# Side-chain choices in a minibinder for a cytochrome c domain

An isoleucine sits on a loop of our target, a cytochrome c domain-containing protein from Pseudomonadota, in a patch rich in proline and glycine. Facing it is a three-helix minibinder of 66 residues. Every structure and outcome here is a computed prediction, and none has been checked at the bench.

Target: MTKPFIPSFLLTALLSLSAMADEPFEIGKRLFTQGAKPPCATCHTLSDAGSSGQIGPNLDELAPTTDMVMSAVKGGVGVMPAYEETLSSDEIKALAHYVTTATDK

Starting binder: SSFEEMKRRFFRYAQEMSRKPTLSPEERREARRVTAEGSKILAERYRKEGDEEMAEKYQEVYEAVR

A model of the two together, with the target as the first chain:
Amino acid sequence: MTKPFIPSFLLTALLSLSAMADEPFEIGKRLFTQGAKPPCATCHTLSDAGSSGQIGPNLDELAPTTDMVMSAVKGGVGVMPAYEETLSSDEIKALAHYVTTATDK
Amino acid sequence: SSFEEMKRRFFRYAQEMSRKPTLSPEERREARRVTAEGSKILAERYRKEGDEEMAEKYQEVYEAVR
Repeated sequence: MTKPFIPSFLLTALLSLSAMADEPFEIGKRLFTQGAKPPCATCHTLSDAGSSGQIGPNLDELAPTTDMVMSAVKGGVGVMPAYEETLSSDEIKALAHYVTTATDK
Repeated sequence: SSFEEMKRRFFRYAQEMSRKPTLSPEERREARRVTAEGSKILAERYRKEGDEEMAEKYQEVYEAVR
């Protein structure tokens, strides 16, 4: 009597799948620290990003809403430059998702 | 020192402007001028100190705000 073989490599391959991170969060964090020009981290304090910028508001204290972040990033406010010409709608949404998620605690 | 005093004044001003919900057109022009000037000075100082990363960051702020 022969038993069917279950290929061990299929089980190993399934175990190598990482838990999926929040992809918009990771995109937003990269934009916040590096991708935006100028980087948001240069002007803003946000603990999750490890930033301590002093030109703009401390985002941990402000705890902005999604609409506040999207509006400010699109059109600028005060001395903050507008990013709408250099960041896509999806990138601005990712920034807003990152900032609101990182400051919700 | 005069540099540390300038830096304190610059950040204090920027924090004050960030707390205002609306700036008049004159206030906005002045806020942008001060921010551009302060950022340029910081970029030049970081470059002299050999911190090219911080120099480039503040140069980008200057270009974006001027």

That isoleucine is target Ile55, and the binder's Phe10, Phe11, Ala14 and Tyr58 start out resting against it. Each variant is built on the template, meaning the best design so far. Residues belong to the binder unless labelled as the target's.

1. Q: Ser18, on helix 1, rests against target Pro57. Does Ser18Leu strengthen the binder's hold? A: No, predicted binding gets far weaker. No reliable bound arrangement emerges, perhaps because leucine needs more room than the proline ring leaves.

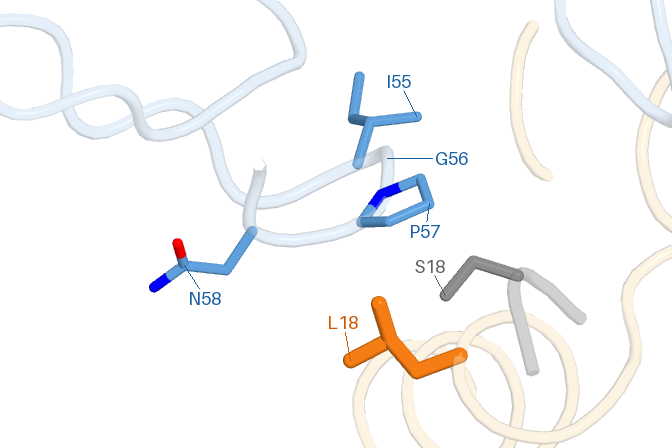
Ser18Leu overlaid on the template's pose near target Ile55 and Pro57, with the old side chain gray, the new one orange and target residues blue. Here and below, any dashes link polar atoms that lie close in one sampled model; the text follows the consensus of the predictions, so the two can differ.

2. Q: On helix 1, Phe11 lies against target Gln54 and Ile55, and Ala14 meets the same isoleucine. Could Phe11His with Ala14Val cost some grip? A: Yes, the modelled grip loosens. The binder's placement becomes uncertain. Histidine's polarity or valine's branching could be responsible, but the pair cannot be separated.

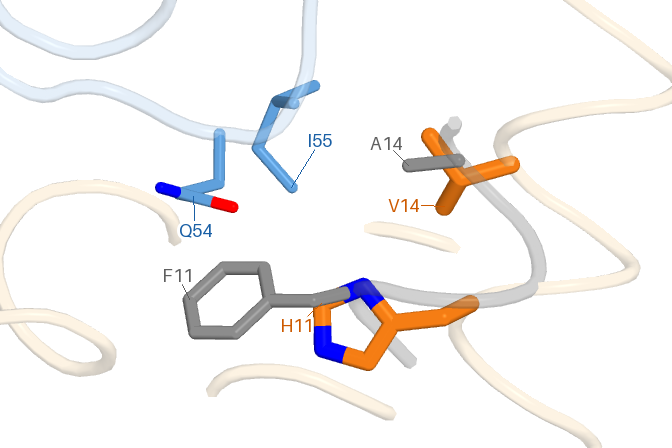
Phe11His and Ala14Val beside target Gln54 and Ile55.

3. Q: Arg32, on helix 2, only grazes target Gly78 and Val79. If Arg32Met were made, would it lose grip? A: No, its grip is predicted to tighten, and it becomes the template. Methionine settles against target Val79, while Arg28 gains packing against target Gly78. A flexible, nonpolar chain probably suits the valine better than a charged one.

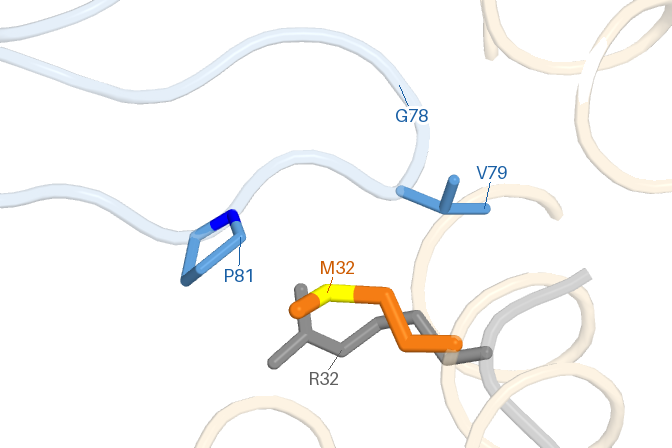
Arg32Met with target Gly78, Val79 and Pro81.

4. Q: Met17, on helix 1, brushes target Gly78 and Val79. Should Met17Glu be considered a downgrade from the template? A: Yes, a predicted downgrade. Glutamate makes the same faint contacts, so they do not explain the result. A charge may be unwelcome near the valine.

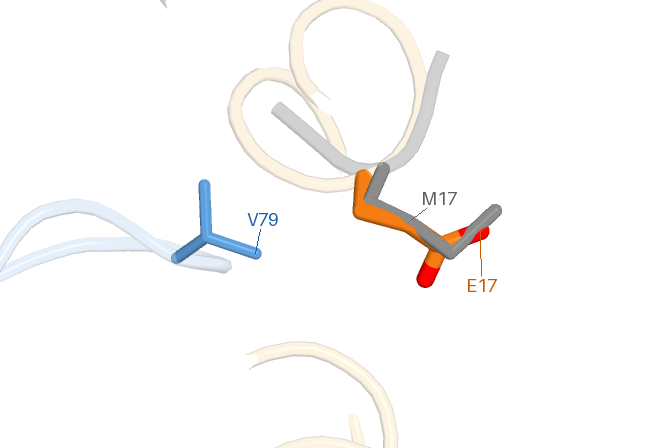
Met17Glu near target Val79.

5. Q: Val61, on helix 3, sits against target Thr42. Does binding survive Val61Phe intact? A: No, computed binding weakens. The ring reaches target Cys43 and Ile55 instead, and Ala14 loses its contact with that isoleucine, suggesting that the added bulk disturbs neighbouring packing.

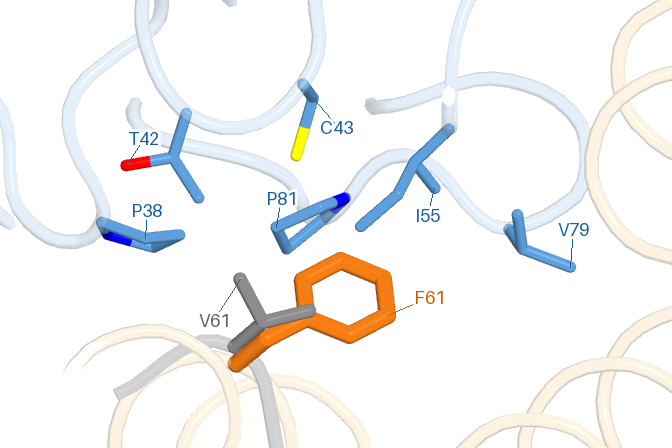
Val61Phe among target Pro38, Thr42, Cys43 and Ile55.

6. Q: Arg28, on helix 2, hydrogen-bonds to the backbone of target Gly78 and Met80, while Lys57, on helix 3, skims target Thr42. Would Arg28Val with Lys57Thr beat the template? A: Probably not; it is predicted to fall far short. The complex has no dependable geometry. Valine cannot replace arginine's hydrogen bonds, though either mutation may contribute.

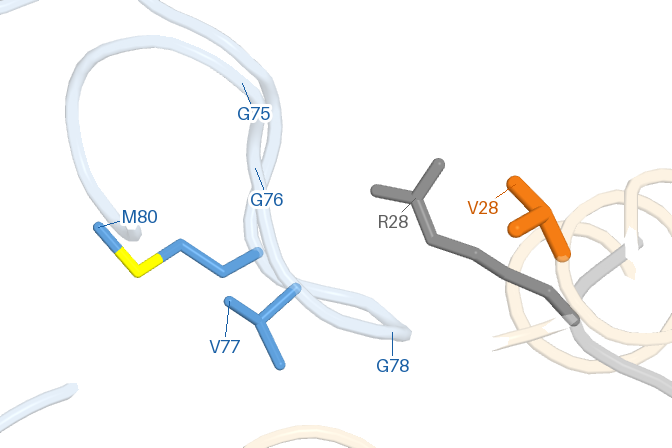
Arg28Val near target Gly78 and Met80.

7. Q: Phe11 contacts target Gln54 and Ile55. Gln15, a helical turn away, hydrogen-bonds to the backbone of target Gln54 and leans on target Gly56. Does Phe11Leu with Gln15Thr strengthen the hold? A: No, modelled binding gets much weaker. No clear placement is found. Both side chains shrink, so either might fail to reach the loop.

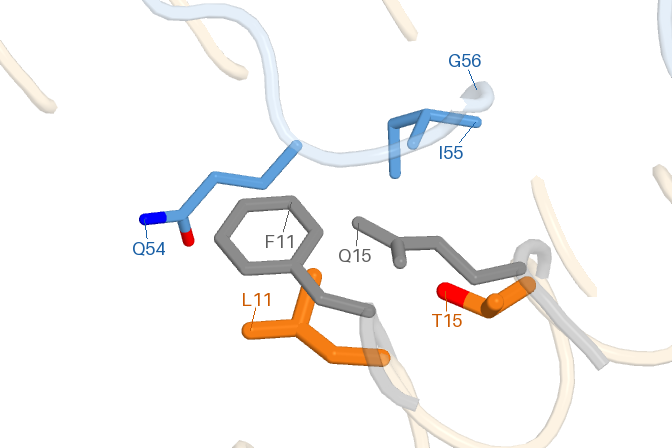
Phe11Leu and Gln15Thr beside target Gln54, Ile55 and Gly56.

8. Q: Glu60, on helix 3, lies against target Pro38. Could Glu60Asp cost some grip? A: Yes, the predicted grip loosens. Aspartate only brushes target Lys37 and Pro38. It keeps the charge but is one carbon shorter, which suggests that reach matters here.

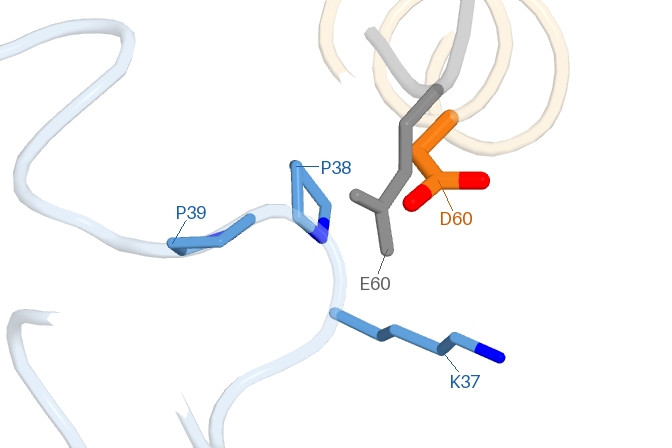
Glu60Asp with target Lys37, Pro38 and Pro39.

9. Q: Gln15 bonds to the backbone of target Gln54, and Tyr58, on helix 3, meets target Ile55. Would a variant with Gln15Leu and Tyr58Ile lose grip? A: Yes, its grip is expected to loosen greatly. Its contacts cannot be assigned with confidence. A hydrogen-bonding amide and an aromatic ring disappear together, and either loss could matter.

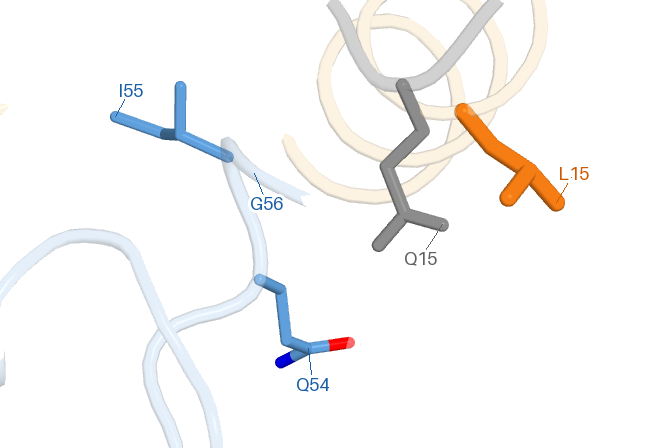
Gln15Leu overlaid on the template's pose by target Gln54, Ile55 and Gly56.

10. Q: Arg28 rests on target Gly78 and bonds to the backbone there and at target Met80. Is Arg28Ile alone a downgrade? A: Yes, a large predicted downgrade. The binder finds no convincing position. Exposed backbone carbonyls welcome hydrogen-bond donors, and the likely problem is that isoleucine's short, nonpolar side chain has none.

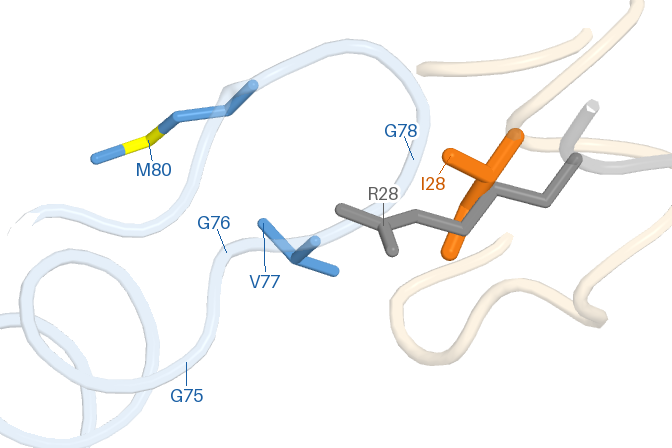
Arg28Ile overlaid on the template's pose near target Gly78 and Met80.

11. Q: Lys57 makes only glancing contact with target Thr42. Does binding survive Lys57Tyr intact? A: No, computed binding weakens sharply. The bound arrangement is uncertain, and losing so faint a contact hardly explains that. The rigid ring may crowd the target's surface.

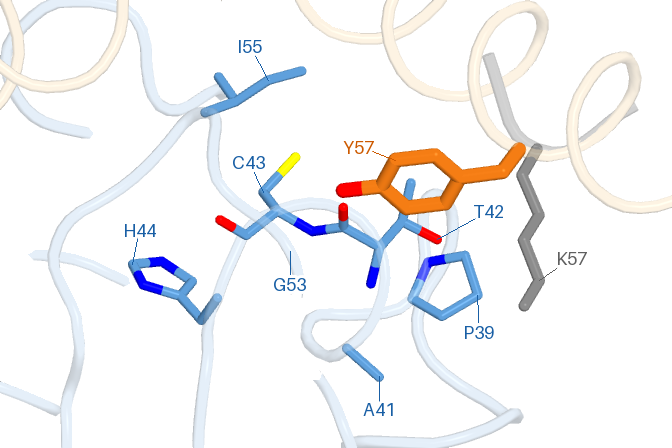
Lys57Tyr overlaid on the template's pose near target Pro39, Thr42 and Ile55.

12. Q: Arg19, on helix 1, grazes target Pro57, and Thr35, on helix 2, sits against target Val79. Assuming Arg19Leu with Thr35Arg were built, would it beat the template? A: Probably not; the prediction puts it far behind. No trustworthy complex results. A long, charged arginine could fit poorly beside the valine, but neither mutation is tried alone.

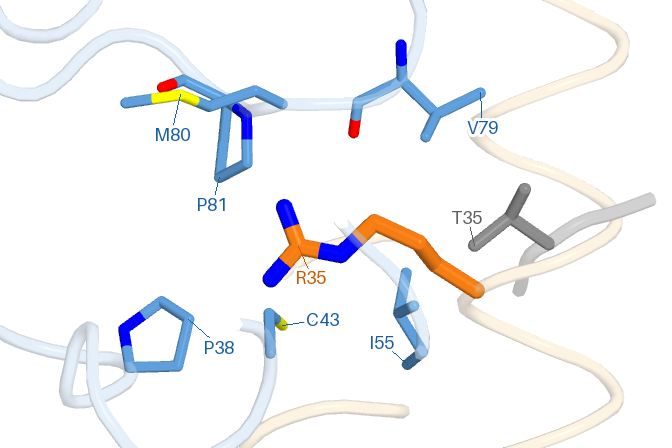
Thr35Arg overlaid on the template's pose near target Ile55, Val79 and Pro81.

13. Q: Ala14 touches target Ile55 with its methyl group. Does Ala14Gln strengthen the hold? A: Yes, it strengthens predicted binding and joins Arg32Met in the template. Glutamine still lies against that isoleucine, perhaps covering more of it. However, Gln15 stops packing against target Gly56, and Arg28 loses its packing on target Gly78 and its bond to target Met80, so the contacts alone do not explain the gain.

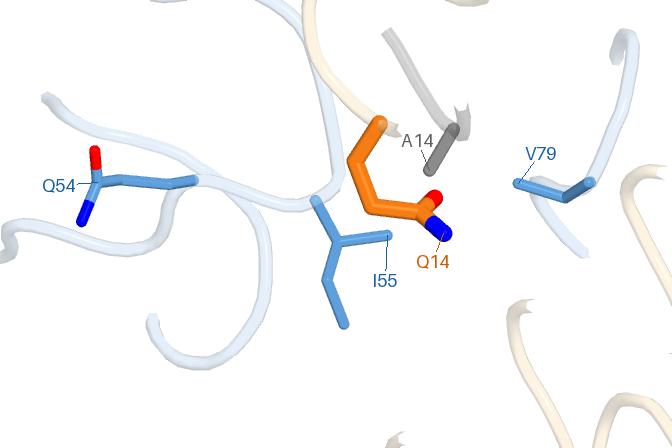
Ala14Gln with target Gln54, Ile55 and Val79.

14. Q: Phe11 lays its ring against target Gln54 and Ile55. Could Phe11Tyr cost some grip? A: Yes, the modelled grip loosens severely. The binder can no longer be placed reliably. Tyrosine adds only a hydroxyl, which may lack either space or a hydrogen-bond partner.

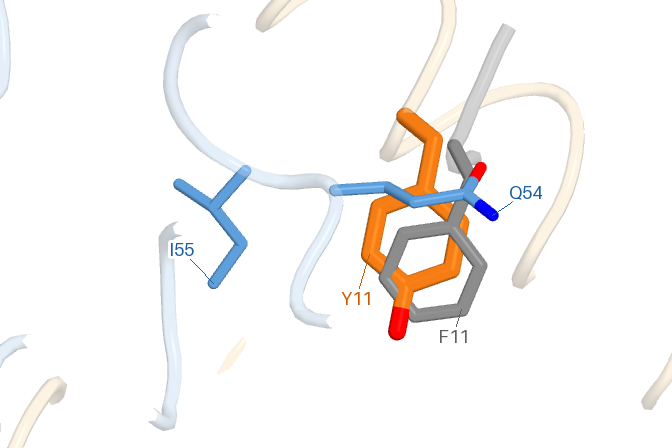
Phe11Tyr beside target Gln54 and Ile55.

15. Q: Arg28 retains its hydrogen bond to the backbone of target Gly78. If Arg28Glu were made, would it lose grip? A: Yes, its predicted grip would be far looser. No well-defined complex appears. Negatively charged glutamate cannot donate that bond and may repel the backbone oxygen.

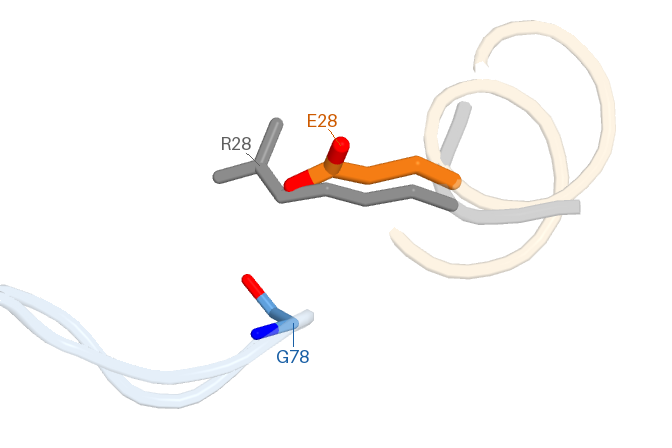
Arg28Glu near target Gly78.

16. Q: Gln14 now rests on target Ile55. Should Gln14Phe count as a downgrade? A: Yes, a steep one in the prediction. The new contacts are uncertain. Phenylalanine often pairs well with isoleucine, but this position may have room for a flexible chain and not for a broad ring.

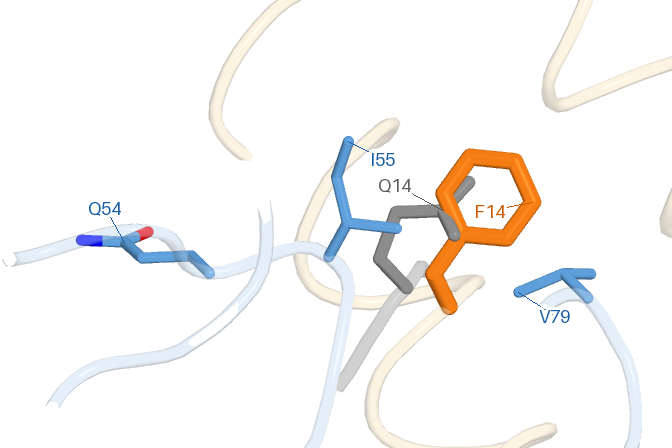
Gln14Phe with target Gln54, Ile55 and Val79.

17. Q: In this template, Gln15 hydrogen-bonds to the backbone of target Gln54 and Gly56. Does binding survive Gln15Tyr intact? A: No, it is predicted to weaken greatly. The binder has no settled placement. Tyrosine can form hydrogen bonds, but probably cannot reproduce the amide's geometry along this loop.

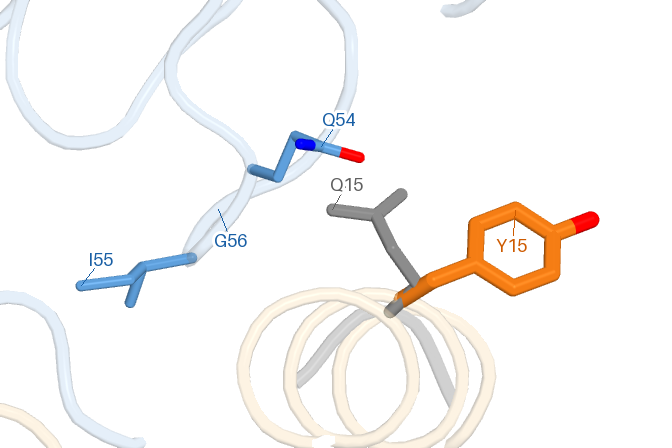
Gln15Tyr overlaid on the template's pose by target Gln54, Ile55 and Gly56.

18. Q: Lys57 skims target Thr42, and Glu60 now only brushes target Lys37, Pro38 and Pro39. Would Lys57Gly with Glu60Gln beat the template? A: Most likely, yes, by a wide predicted margin, and both mutations are kept. Gln60 nestles against target Lys37 and Pro38, while Gly57 lightly touches target Pro38, Pro39 and Thr42. Tyr58 gains packing against target Thr42 and Ile55, as does Val61 against target Pro38. Helix 3 may be sitting closer, though neither mutation can be credited separately.

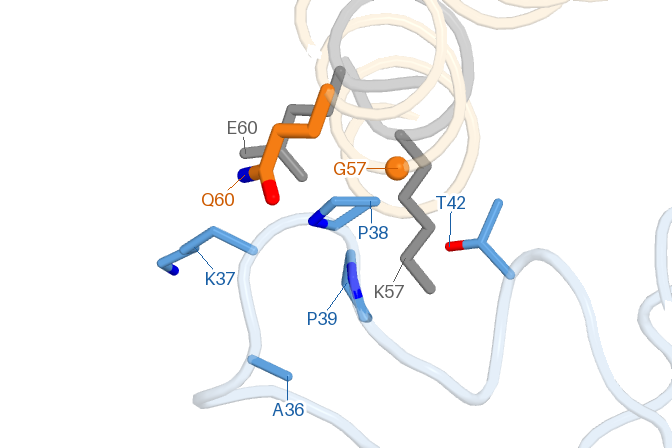
Lys57Gly and Glu60Gln with target Lys37, Pro38, Pro39 and Thr42.

The best design overall carries Ala14Gln, Arg32Met, Lys57Gly and Glu60Gln. It is predicted to bind far better than the starting binder, and its interface is modelled with confidence.

Final binder: SSFEEMKRRFFRYQQEMSRKPTLSPEERREAMRVTAEGSKILAERYRKEGDEEMAEGYQQVYEAVR

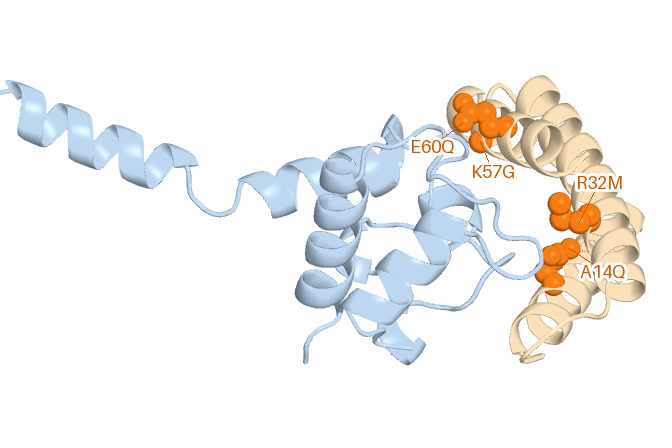
The final complex, with the target pale blue, the binder pale orange and side chains that differ from the start as orange spheres.

So what does this target want? The predictions favor closely fitted packing around target Ile55, supplied by Phe10, Phe11, Gln14 and Tyr58. They also favor side chains that can hydrogen-bond to exposed loop backbone: Gln15 at target Gln54 and Gly56, and Arg28 at target Gly78. Every variant replacing either of these donors is predicted to fare far worse.

Around that core, the predictions prefer nonpolar methionine at position 32 against target Val79, and small serine at 18 against target Pro57. On helix 3 they favor glycine at 57 together with glutamine at 60, with compact Val61 and Ala64 meeting target Pro38.

The changes they disfavor are large rings at 14, 57 or 61, leucine at 18, an added hydroxyl at 11, a negative charge at 17 or 28, and a shorter chain at 60. On this surface, the fit of a side chain appears to matter more than how large or hydrophobic it is.